# Fitting a nanobody to an ArsR family regulator

How can a binder cover exposed leucines when charged side chains lie right beside them? Hydrocarbon tends to favor burial, while a charged group pays for losing water unless it finds a partner. That is the problem posed by this site on an ArsR family transcriptional regulator from Hymenobacteraceae, and the binder facing it is a 122-residue nanobody. All structures and binding effects here are model predictions, not experimental findings.

The target, possibly one domain of the full protein: MAKESRILKALYTLATGHGNPLEARINPVEISKQTPGLSLGEVEQEIRDLDLKKWVVMERSDTLDMYCRFTPVGLQEAEKYAS

The starting nanobody: EVQLQASGGGFVQPGGSLRLSCAASGATSNVDQMGWFRQAPGKEREFVSAILFSPRITHYYADSVKGRFTISRDNSKNTVYLQMNSLRAEDTATYYCAWRLVSSSGEVRIYWGQGTQVTVSS

Co-folded model of the target and the binder:
């Protein structure tokens, strides 16, 4: 119920729904839909914190949106929250 | 619907300064991010700067403009600014503003201005 664990669980669910989870580029908007009570800004900030920990990679696009994907370490850590 | 008008571009010598403005008309109550992008002929559009309002005010800059450009907002005029100092020839581009709106239901919309030309030349 920490913000980090909720976001990791949501990101894991979304990433494993795409073929190779390490190649899944996830829009934080989709994460926010699975984390009621967290605004998009809060979700994006937590993802930036995960980027600092090198559990995800945050990628800016040619719009104001950004995307994230797991590193191998981050995916392994997120599996702890998926069950 | 939001419409954005970017202005303030022009011709300037290297080392000079310009201030770009991006004014919004229409419903802007759900804006959570404003930014600037630029595109030079034959190149892909690139990020320049953004200001985020949630969860707290945060400013971001591309490495190429850090220390020279400053993004700001005037809430009373629904306007975002880009102060560009110490301009270089490589800053020559069409500059576009973008606003991101997030509804209470979480729907995201990004609106773009038409662009304003900045030319840095001796």
């Amino acid at each position: 119920m920490a913000k980090e664990s909720r976001i990791l669980k949501a990101l894991y669910t979304l990433a494993t729904g795409h073929g190779n989870p390490l190649e899944a580029r996830i829009n934080p908007v989709e994460i926010s839909k699975q984390t009621p009570g967290l605004s998009l800004g809060e979700v994006e900030q937590e993802i930036r914190d995960l980027d600092l920990k090198k559990w995800v990679v945050m990628e800016r696009s040619d719009t104001l949106d950004m995307y994230c994907r797991f590193t191998p370490v981050g995916l392994q850590e997120a599996e702890k929250y998926a069950s | 619907e939001v419409q954005l008008q970017a202005s303030g571009g022009g011709f300037v010598q290297p080392g000079g300064s310009l201030r770009l403005s991006c004014a919004a008309s229409g419903a802007t109550s759900n804006v959570d991010q404003m930014g600037w992008f630029r595109q030079a002929p034959g190149k892909e559009r690139e990020f320049v700067s953004a200001i985020l309002f949630s969860p707290r005010i945060t400013h971001y800059y591309a490495d190429s403009v850090k220390g020279r450009f400053t993004i700001s907002r005037d809430n009373s005029k629904n306007t975002v600014y880009l102060q560009m100092n110490s301009l270089r020839a490589e800053d020559t581009a069409t500059y576009y503003c973008a606003w991101r709106l997030v509804s209470s239901s979480g729907e995201v919309r990004i609106y773009w201005g038409q662009g304003t030309q900045v030319t840095v030349s001796s």

Residues are numbered sequentially along each chain, without an antibody numbering scheme. Every substitution is in the binder, and each variant is made from and compared with the incumbent, the best design so far.

## Around the target's leucines

At the outset, the target's L64 sits in a loop among the binder's Q33, F37, A98, R100 and I110. The binder's R100 also lies against the target's L40 and forms salt bridges with its E44 and D65.

What does V102→L do in CDR3, one of the binder's three recognition loops? It comes out behind in the prediction. Valine only grazes the target's L40, whereas the longer leucine packs against it, and the binder's Q33 gains a hydrogen bond to the target's R60. Both look like gains, so the contacts do not explain the result.

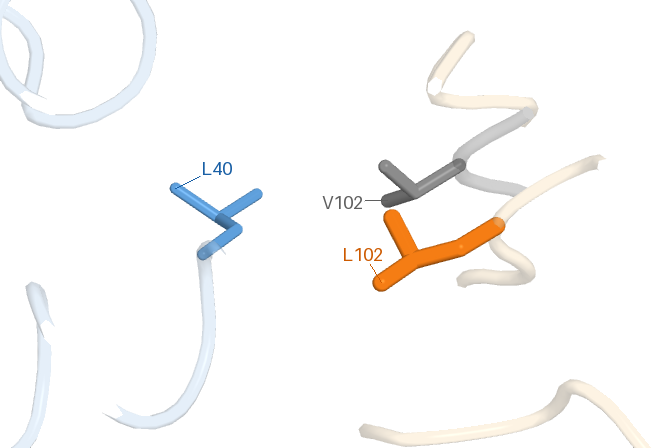
V102→L beside the target's L40, with the old side chain in gray, the new one in orange and target residues in blue. Throughout, dashed lines are the polar contacts of just the one model drawn; the text counts only contacts that most of the models share.

How does G35→R fare in CDR1? It ranks far lower, and the model cannot place the binder with confidence. Glycine, which has no side chain, lies just within reach of the target's L64. A long, charged arginine may simply have no room there.

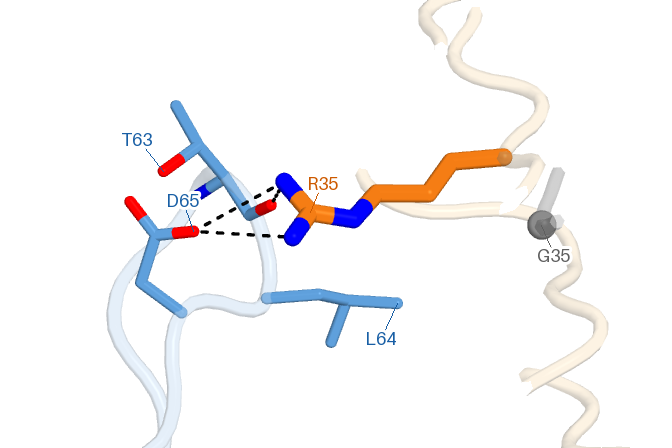
G35→R with the target's T63, L64 and D65.

And Q33→V, in the same loop? The modelled interaction gets much weaker, with no reliable pose. Glutamine rests against the target's L64. Valine might seem a natural partner for leucine, but it is shorter, branches near the backbone and has no amide for hydrogen bonding, any of which could matter.

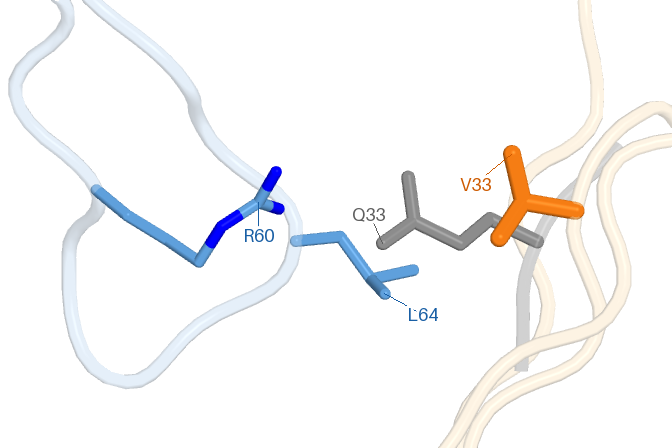
Q33→V with the target's R60 and L64.

What about A50→G + I110→L, in CDR2 and CDR3? The pair is predicted to diminish binding greatly, leaving the complex uncertain. A50 has no steady target contact, while I110 packs against the target's L64. Glycine could loosen the backbone and leucine could alter the fit, but their effects cannot be separated. The starting design remains the incumbent.

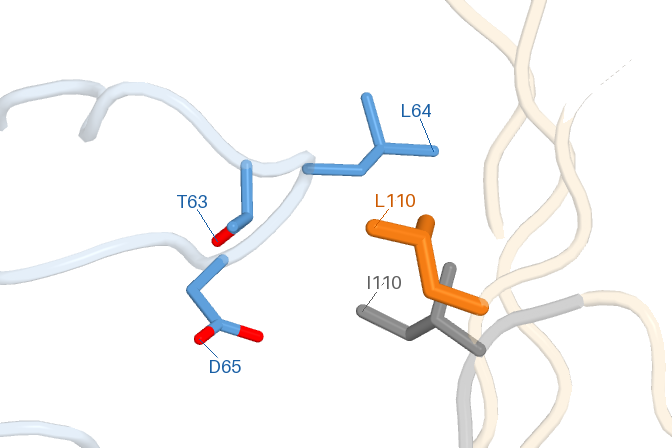
I110→L with the target's T63, L64 and D65.

## The target's helix and the neighboring charges

What happens with P55→I, where CDR2 meets a target helix? The variant is predicted to bind more tightly and becomes the incumbent. Proline lies on the target's G41 and Q45, and isoleucine on G41 and E42. Glycine leaves the helix surface exposed, which may suit a branched hydrocarbon, and removing proline also frees the loop's backbone.

Other contacts shift too. The binder's R56 gains a salt bridge to the target's D49, and its Q33 a hydrogen bond to the target's R60. Meanwhile the binder's R45 loses its salt bridge to the target's D62, and R100 leaves the target's L40.

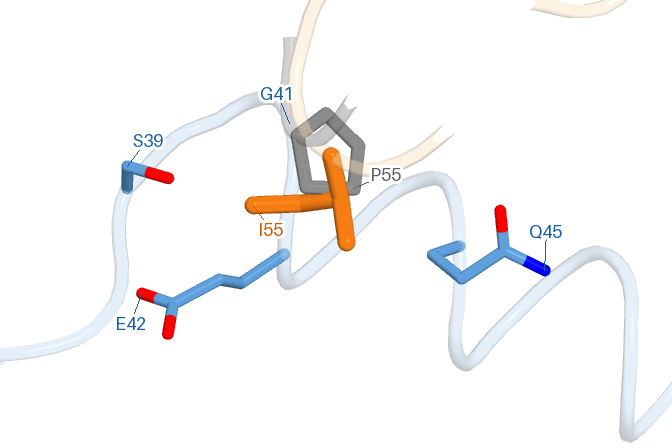
P55→I with the target's S39, G41, E42 and Q45.

Where does A50→H + R100→K land? Far behind in the prediction, without a dependable pose. A50 now brushes the target's R60 and L64, so a histidine ring could crowd them. R100 pairs with the target's E44 and packs on L64, and lysine keeps its charge but changes its shape. Either substitution could contribute.

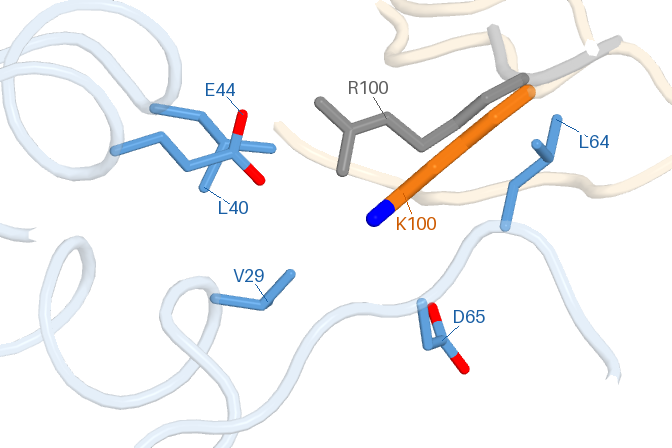
R100→K, with the variant laid onto the earlier design's pose, near the target's V29, L40, E44, L64 and D65.

What is the effect of Q33→H? It ranks much lower, and no convincing complex emerges. In the incumbent, glutamine packs against the target's L64 and hydrogen-bonds to both that residue's backbone and the target's R60. Histidine can form hydrogen bonds too, but its rigid ring probably cannot put them where a flexible amide does.

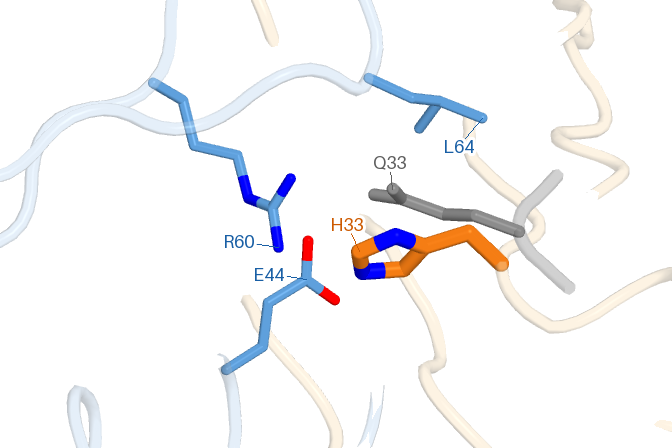
Q33→H with the target's E44, R60 and L64.

How does L52→F + R100→K compare, with position 52 in CDR2? This variant is predicted to bind more weakly. Leucine skims the target's E44 and R48, while phenylalanine presses on both and on M66. Lysine keeps arginine's contacts with the target's E44 and L64 and adds a salt bridge to D65. However, the binder's I55 comes off the target's G41, perhaps because the ring displaces CDR2.

Neither substitution is isolated. Still, a pose survives with lysine here, which casts suspicion on A50→H in the earlier pair.

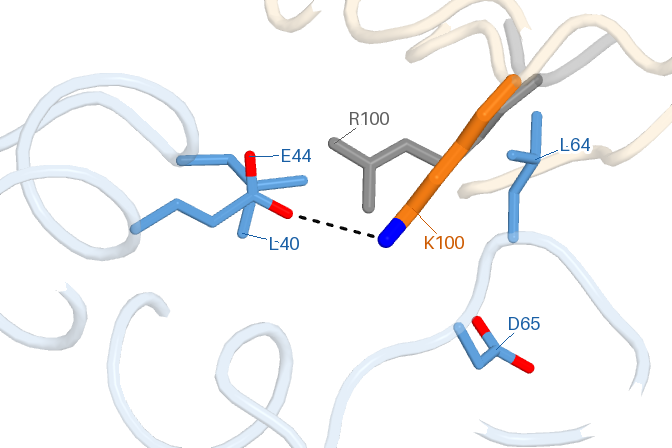
R100→K with the target's L40, E44, L64 and D65.

What does I55→F bring? The modelled interaction gets weaker. Isoleucine covers the target's G41 and E42, whereas phenylalanine sits on E42 and Q45. The broad ring seems less able to settle into the shallow spot over the glycine.

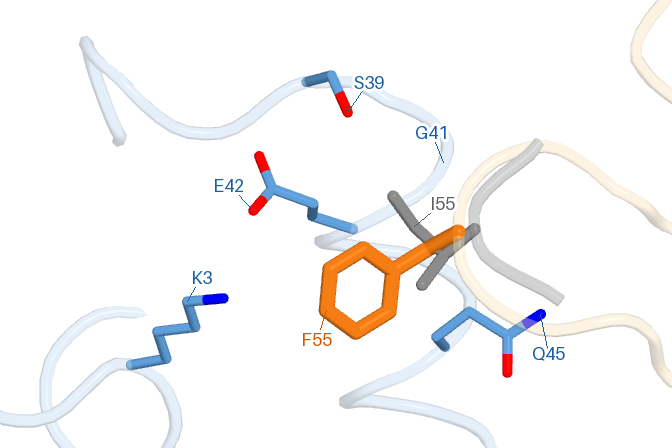
I55→F with the target's K3, S39, G41, E42 and Q45.

## Along the recognition loops

How does the prediction respond to V108→Y in CDR3? It stays about level, and the incumbent is kept. Valine makes glancing contact with the target's V29 and L40. Tyrosine packs on V29 and D65 and hydrogen-bonds to D65. The cost of taking water from these polar groups may cancel what the new contacts offer.

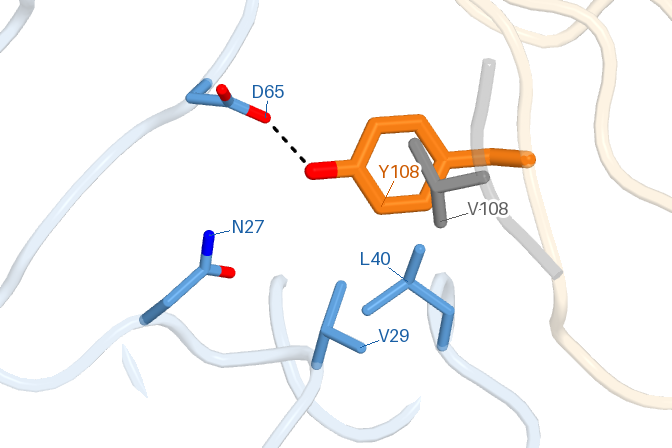
V108→Y with the target's N27, V29, L40 and D65.

What about Q33→S? The variant falls far behind in the prediction, its placement unresolved. Serine is polar but probably too short to reproduce glutamine's bonds to the target's R60 and L64 backbone. Taken with valine and histidine, this suggests that the position needs both reach and a well-placed polar tip.

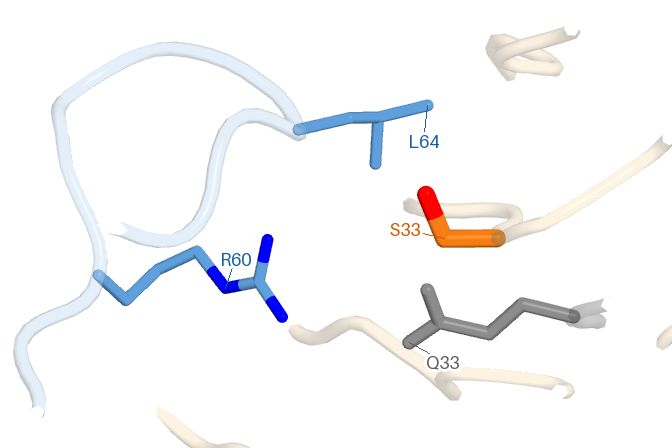
Q33→S with the target's R60 and L64.

What does V102→L do now that the incumbent carries I55? It ranks lower, as it did before. This time valine already packs against the target's L40, and leucine does the same. The contacts give no clear reason, but the preference for valine holds in both backgrounds.

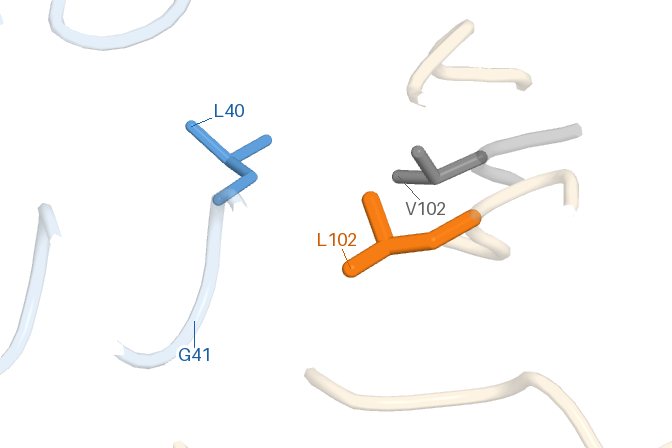
V102→L with the target's L40 and G41.

How does S54→T play out in CDR2? It is predicted to diminish binding. Serine lightly touches the target's G41, and threonine, with its extra methyl group, packs against it. At the same time the binder's I55 loses its contact with G41, so the neighbors may be competing for one small surface.

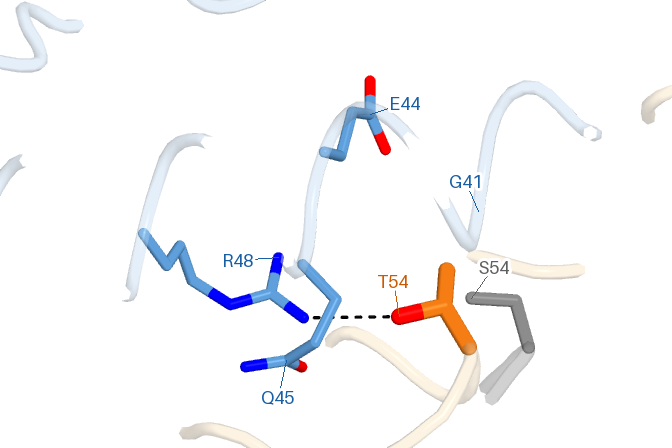
S54→T with the target's G41, E44, Q45 and R48.

And R100→H in CDR3? Predicted binding is far weaker, and the model settles on no trustworthy arrangement. Arginine lies along the target's L64 and ends in a salt bridge to E44. Histidine is shorter and mostly uncharged at neutral pH, so it probably cannot do both jobs, as arginine and lysine can.

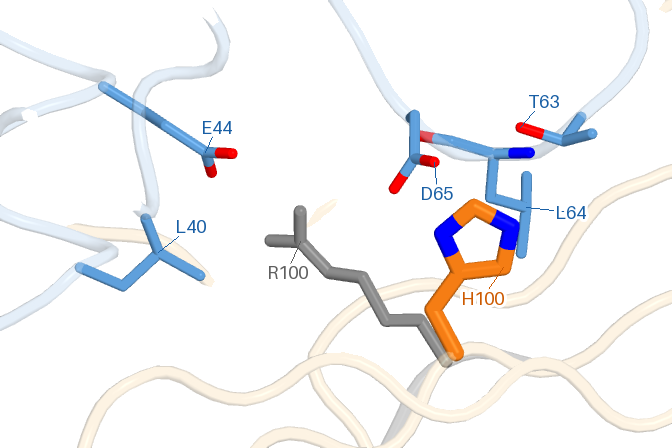
R100→H, with the variant laid onto the earlier design's pose, near the target's L40, E44, T63, L64 and D65.

What comes of L52→M? The ranking hardly moves, and the incumbent stays. Leucine grazes the target's E44 and R48, while methionine grazes E44 and M66. One loosely engaged hydrophobic side chain appears to be worth about as much as the other.

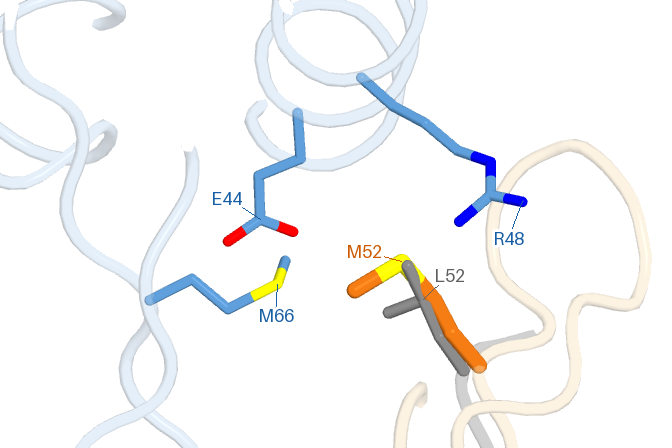
L52→M with the target's E44, R48 and M66.

## CDR3 and the target's loops

What happens with G106→N? The variant comes out ahead in the prediction and takes over as incumbent. Glycine has no lasting contact with the target. Asparagine hydrogen-bonds to the backbone of the target's L38 and L40 and packs against S39 and L40. Exposed backbone offers polar groups in fairly fixed positions, which plausibly suits a short amide.

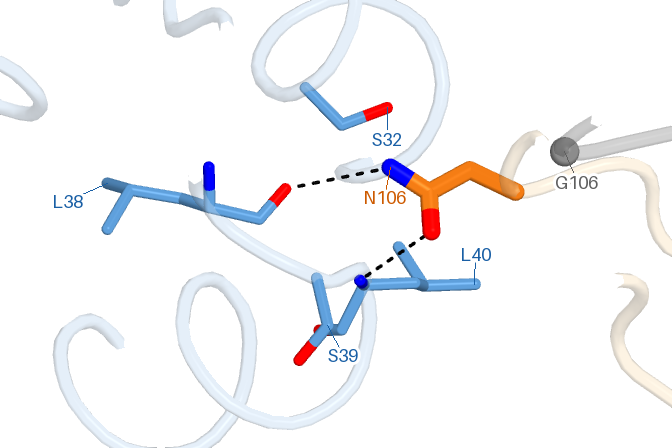
G106→N with the target's S32, L38, S39 and L40.

How does I110→H fare? The modelled interaction gets stronger, so histidine is carried forward. Isoleucine packs on the target's L64, whereas histidine rests on T63 and hydrogen-bonds to D65. With other binder residues still covering L64, this position may be better spent on the polar residues flanking it.

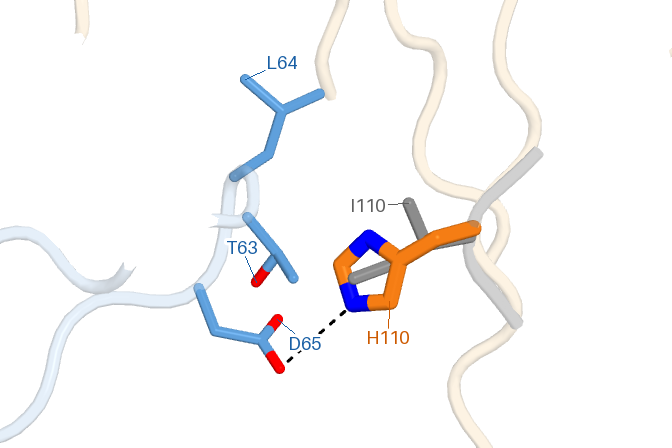
I110→H with the target's T63, L64 and D65.

What do L52→V + A98→I do together, in CDR2 and CDR3? They are predicted to boost binding, and both enter the incumbent. Position 52 only brushes the target's R48, before and after. Alanine at 98 packs on the target's L64, and isoleucine extends that contact to T63. The binder's H110 gains a hydrogen bond to the target's T63, while its F37 leaves L64 and its R45 loses a hydrogen bond to the backbone of the target's D62. Fuller packing at 98 is a plausible cause, but neither substitution is tested alone.

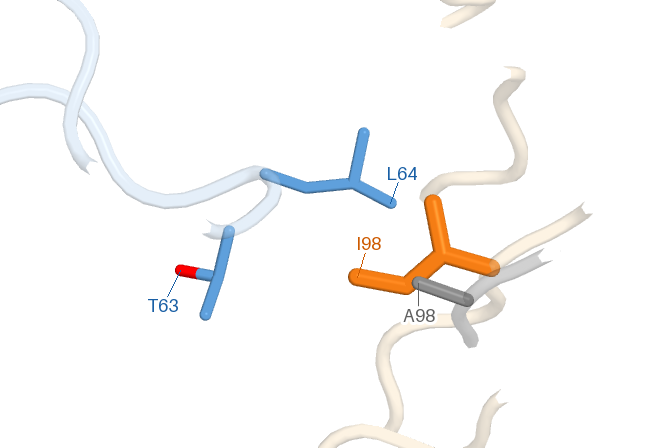
A98→I with the target's T63 and L64.

What about G35→W + V108→W? The pair ranks far lower, with no credible pose. G35 lies close to the target's L64, and V108 skirts its V29, L40 and D65. Since arginine at 35 also costs the pose while tyrosine at 108 is tolerated, crowding at 35 is the likelier cause, though this variant cannot establish it.

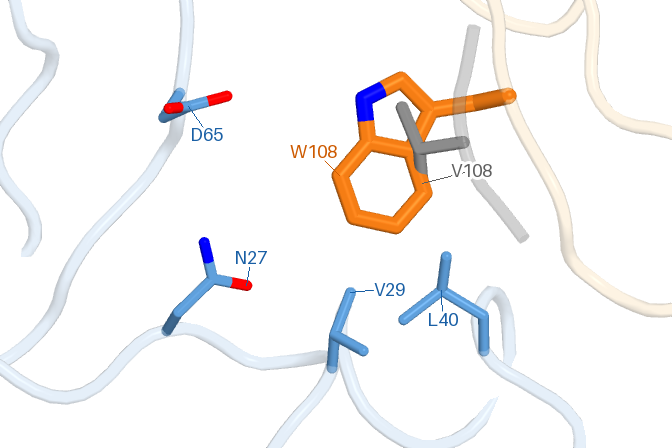
V108→W with the target's N27, V29, L40 and D65.

## The assembled interface

The best design carries L52→V + P55→I + A98→I + G106→N + I110→H. It ranks far above the start, and its predicted interface is confident.

Its sequence: EVQLQASGGGFVQPGGSLRLSCAASGATSNVDQMGWFRQAPGKEREFVSAIVFSIRITHYYADSVKGRFTISRDNSKNTVYLQMNSLRAEDTATYYCIWRLVSSSNEVRHYWGQGTQVTVSS

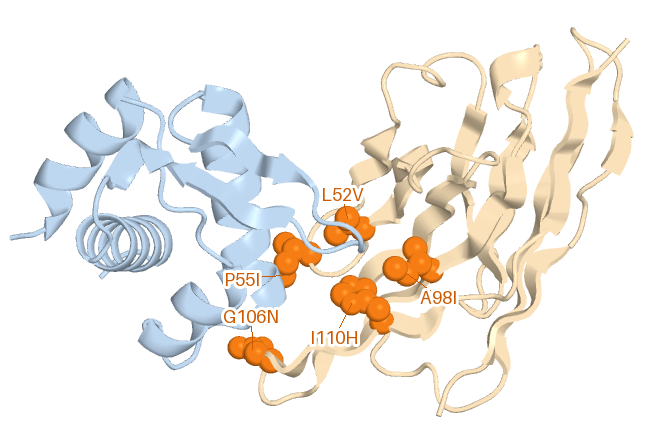
The whole final complex, with the target in pale blue, the binder in pale orange and the side chains that differ from the start as orange spheres.

What, then, does this target want? The predictions favor close packing around its L64, with polar partners for the groups nearby. On the binder, that means glutamine at 33, a branched hydrophobe such as I98 (supported only together with V52), and a long positive side chain at 100, where arginine bridges to the target's E44 and D65. Histidine at 110 supplies hydrogen bonds to the target's T63 and D65. From the framework, F37, F47 and Y60 rest on the target's D62 and T63, R60, and M66 respectively, though none is varied.

At the target's L40, the predictions favor valine at binder position 102 and asparagine at 106 to reach the backbone. Along the helix, they favor isoleucine at 55 over the target's G41, with a small serine at 54 and R56 pairing with the target's D49. The binder's D32 remains near the like-charged E44 of the target, a possible repulsion left untested.

The predictions argue against bulk at binder position 35, valine, histidine or serine at 33, histidine at 100, leucine at 102, threonine at 54 and phenylalanine at 55. Changes at 50 and phenylalanine at 52 are suspect, but appear only in pairs. Added contact alone is a poor guide here: several variants that touch more of the target rank no higher, and some that rank lower pull position 55 away from the target's G41.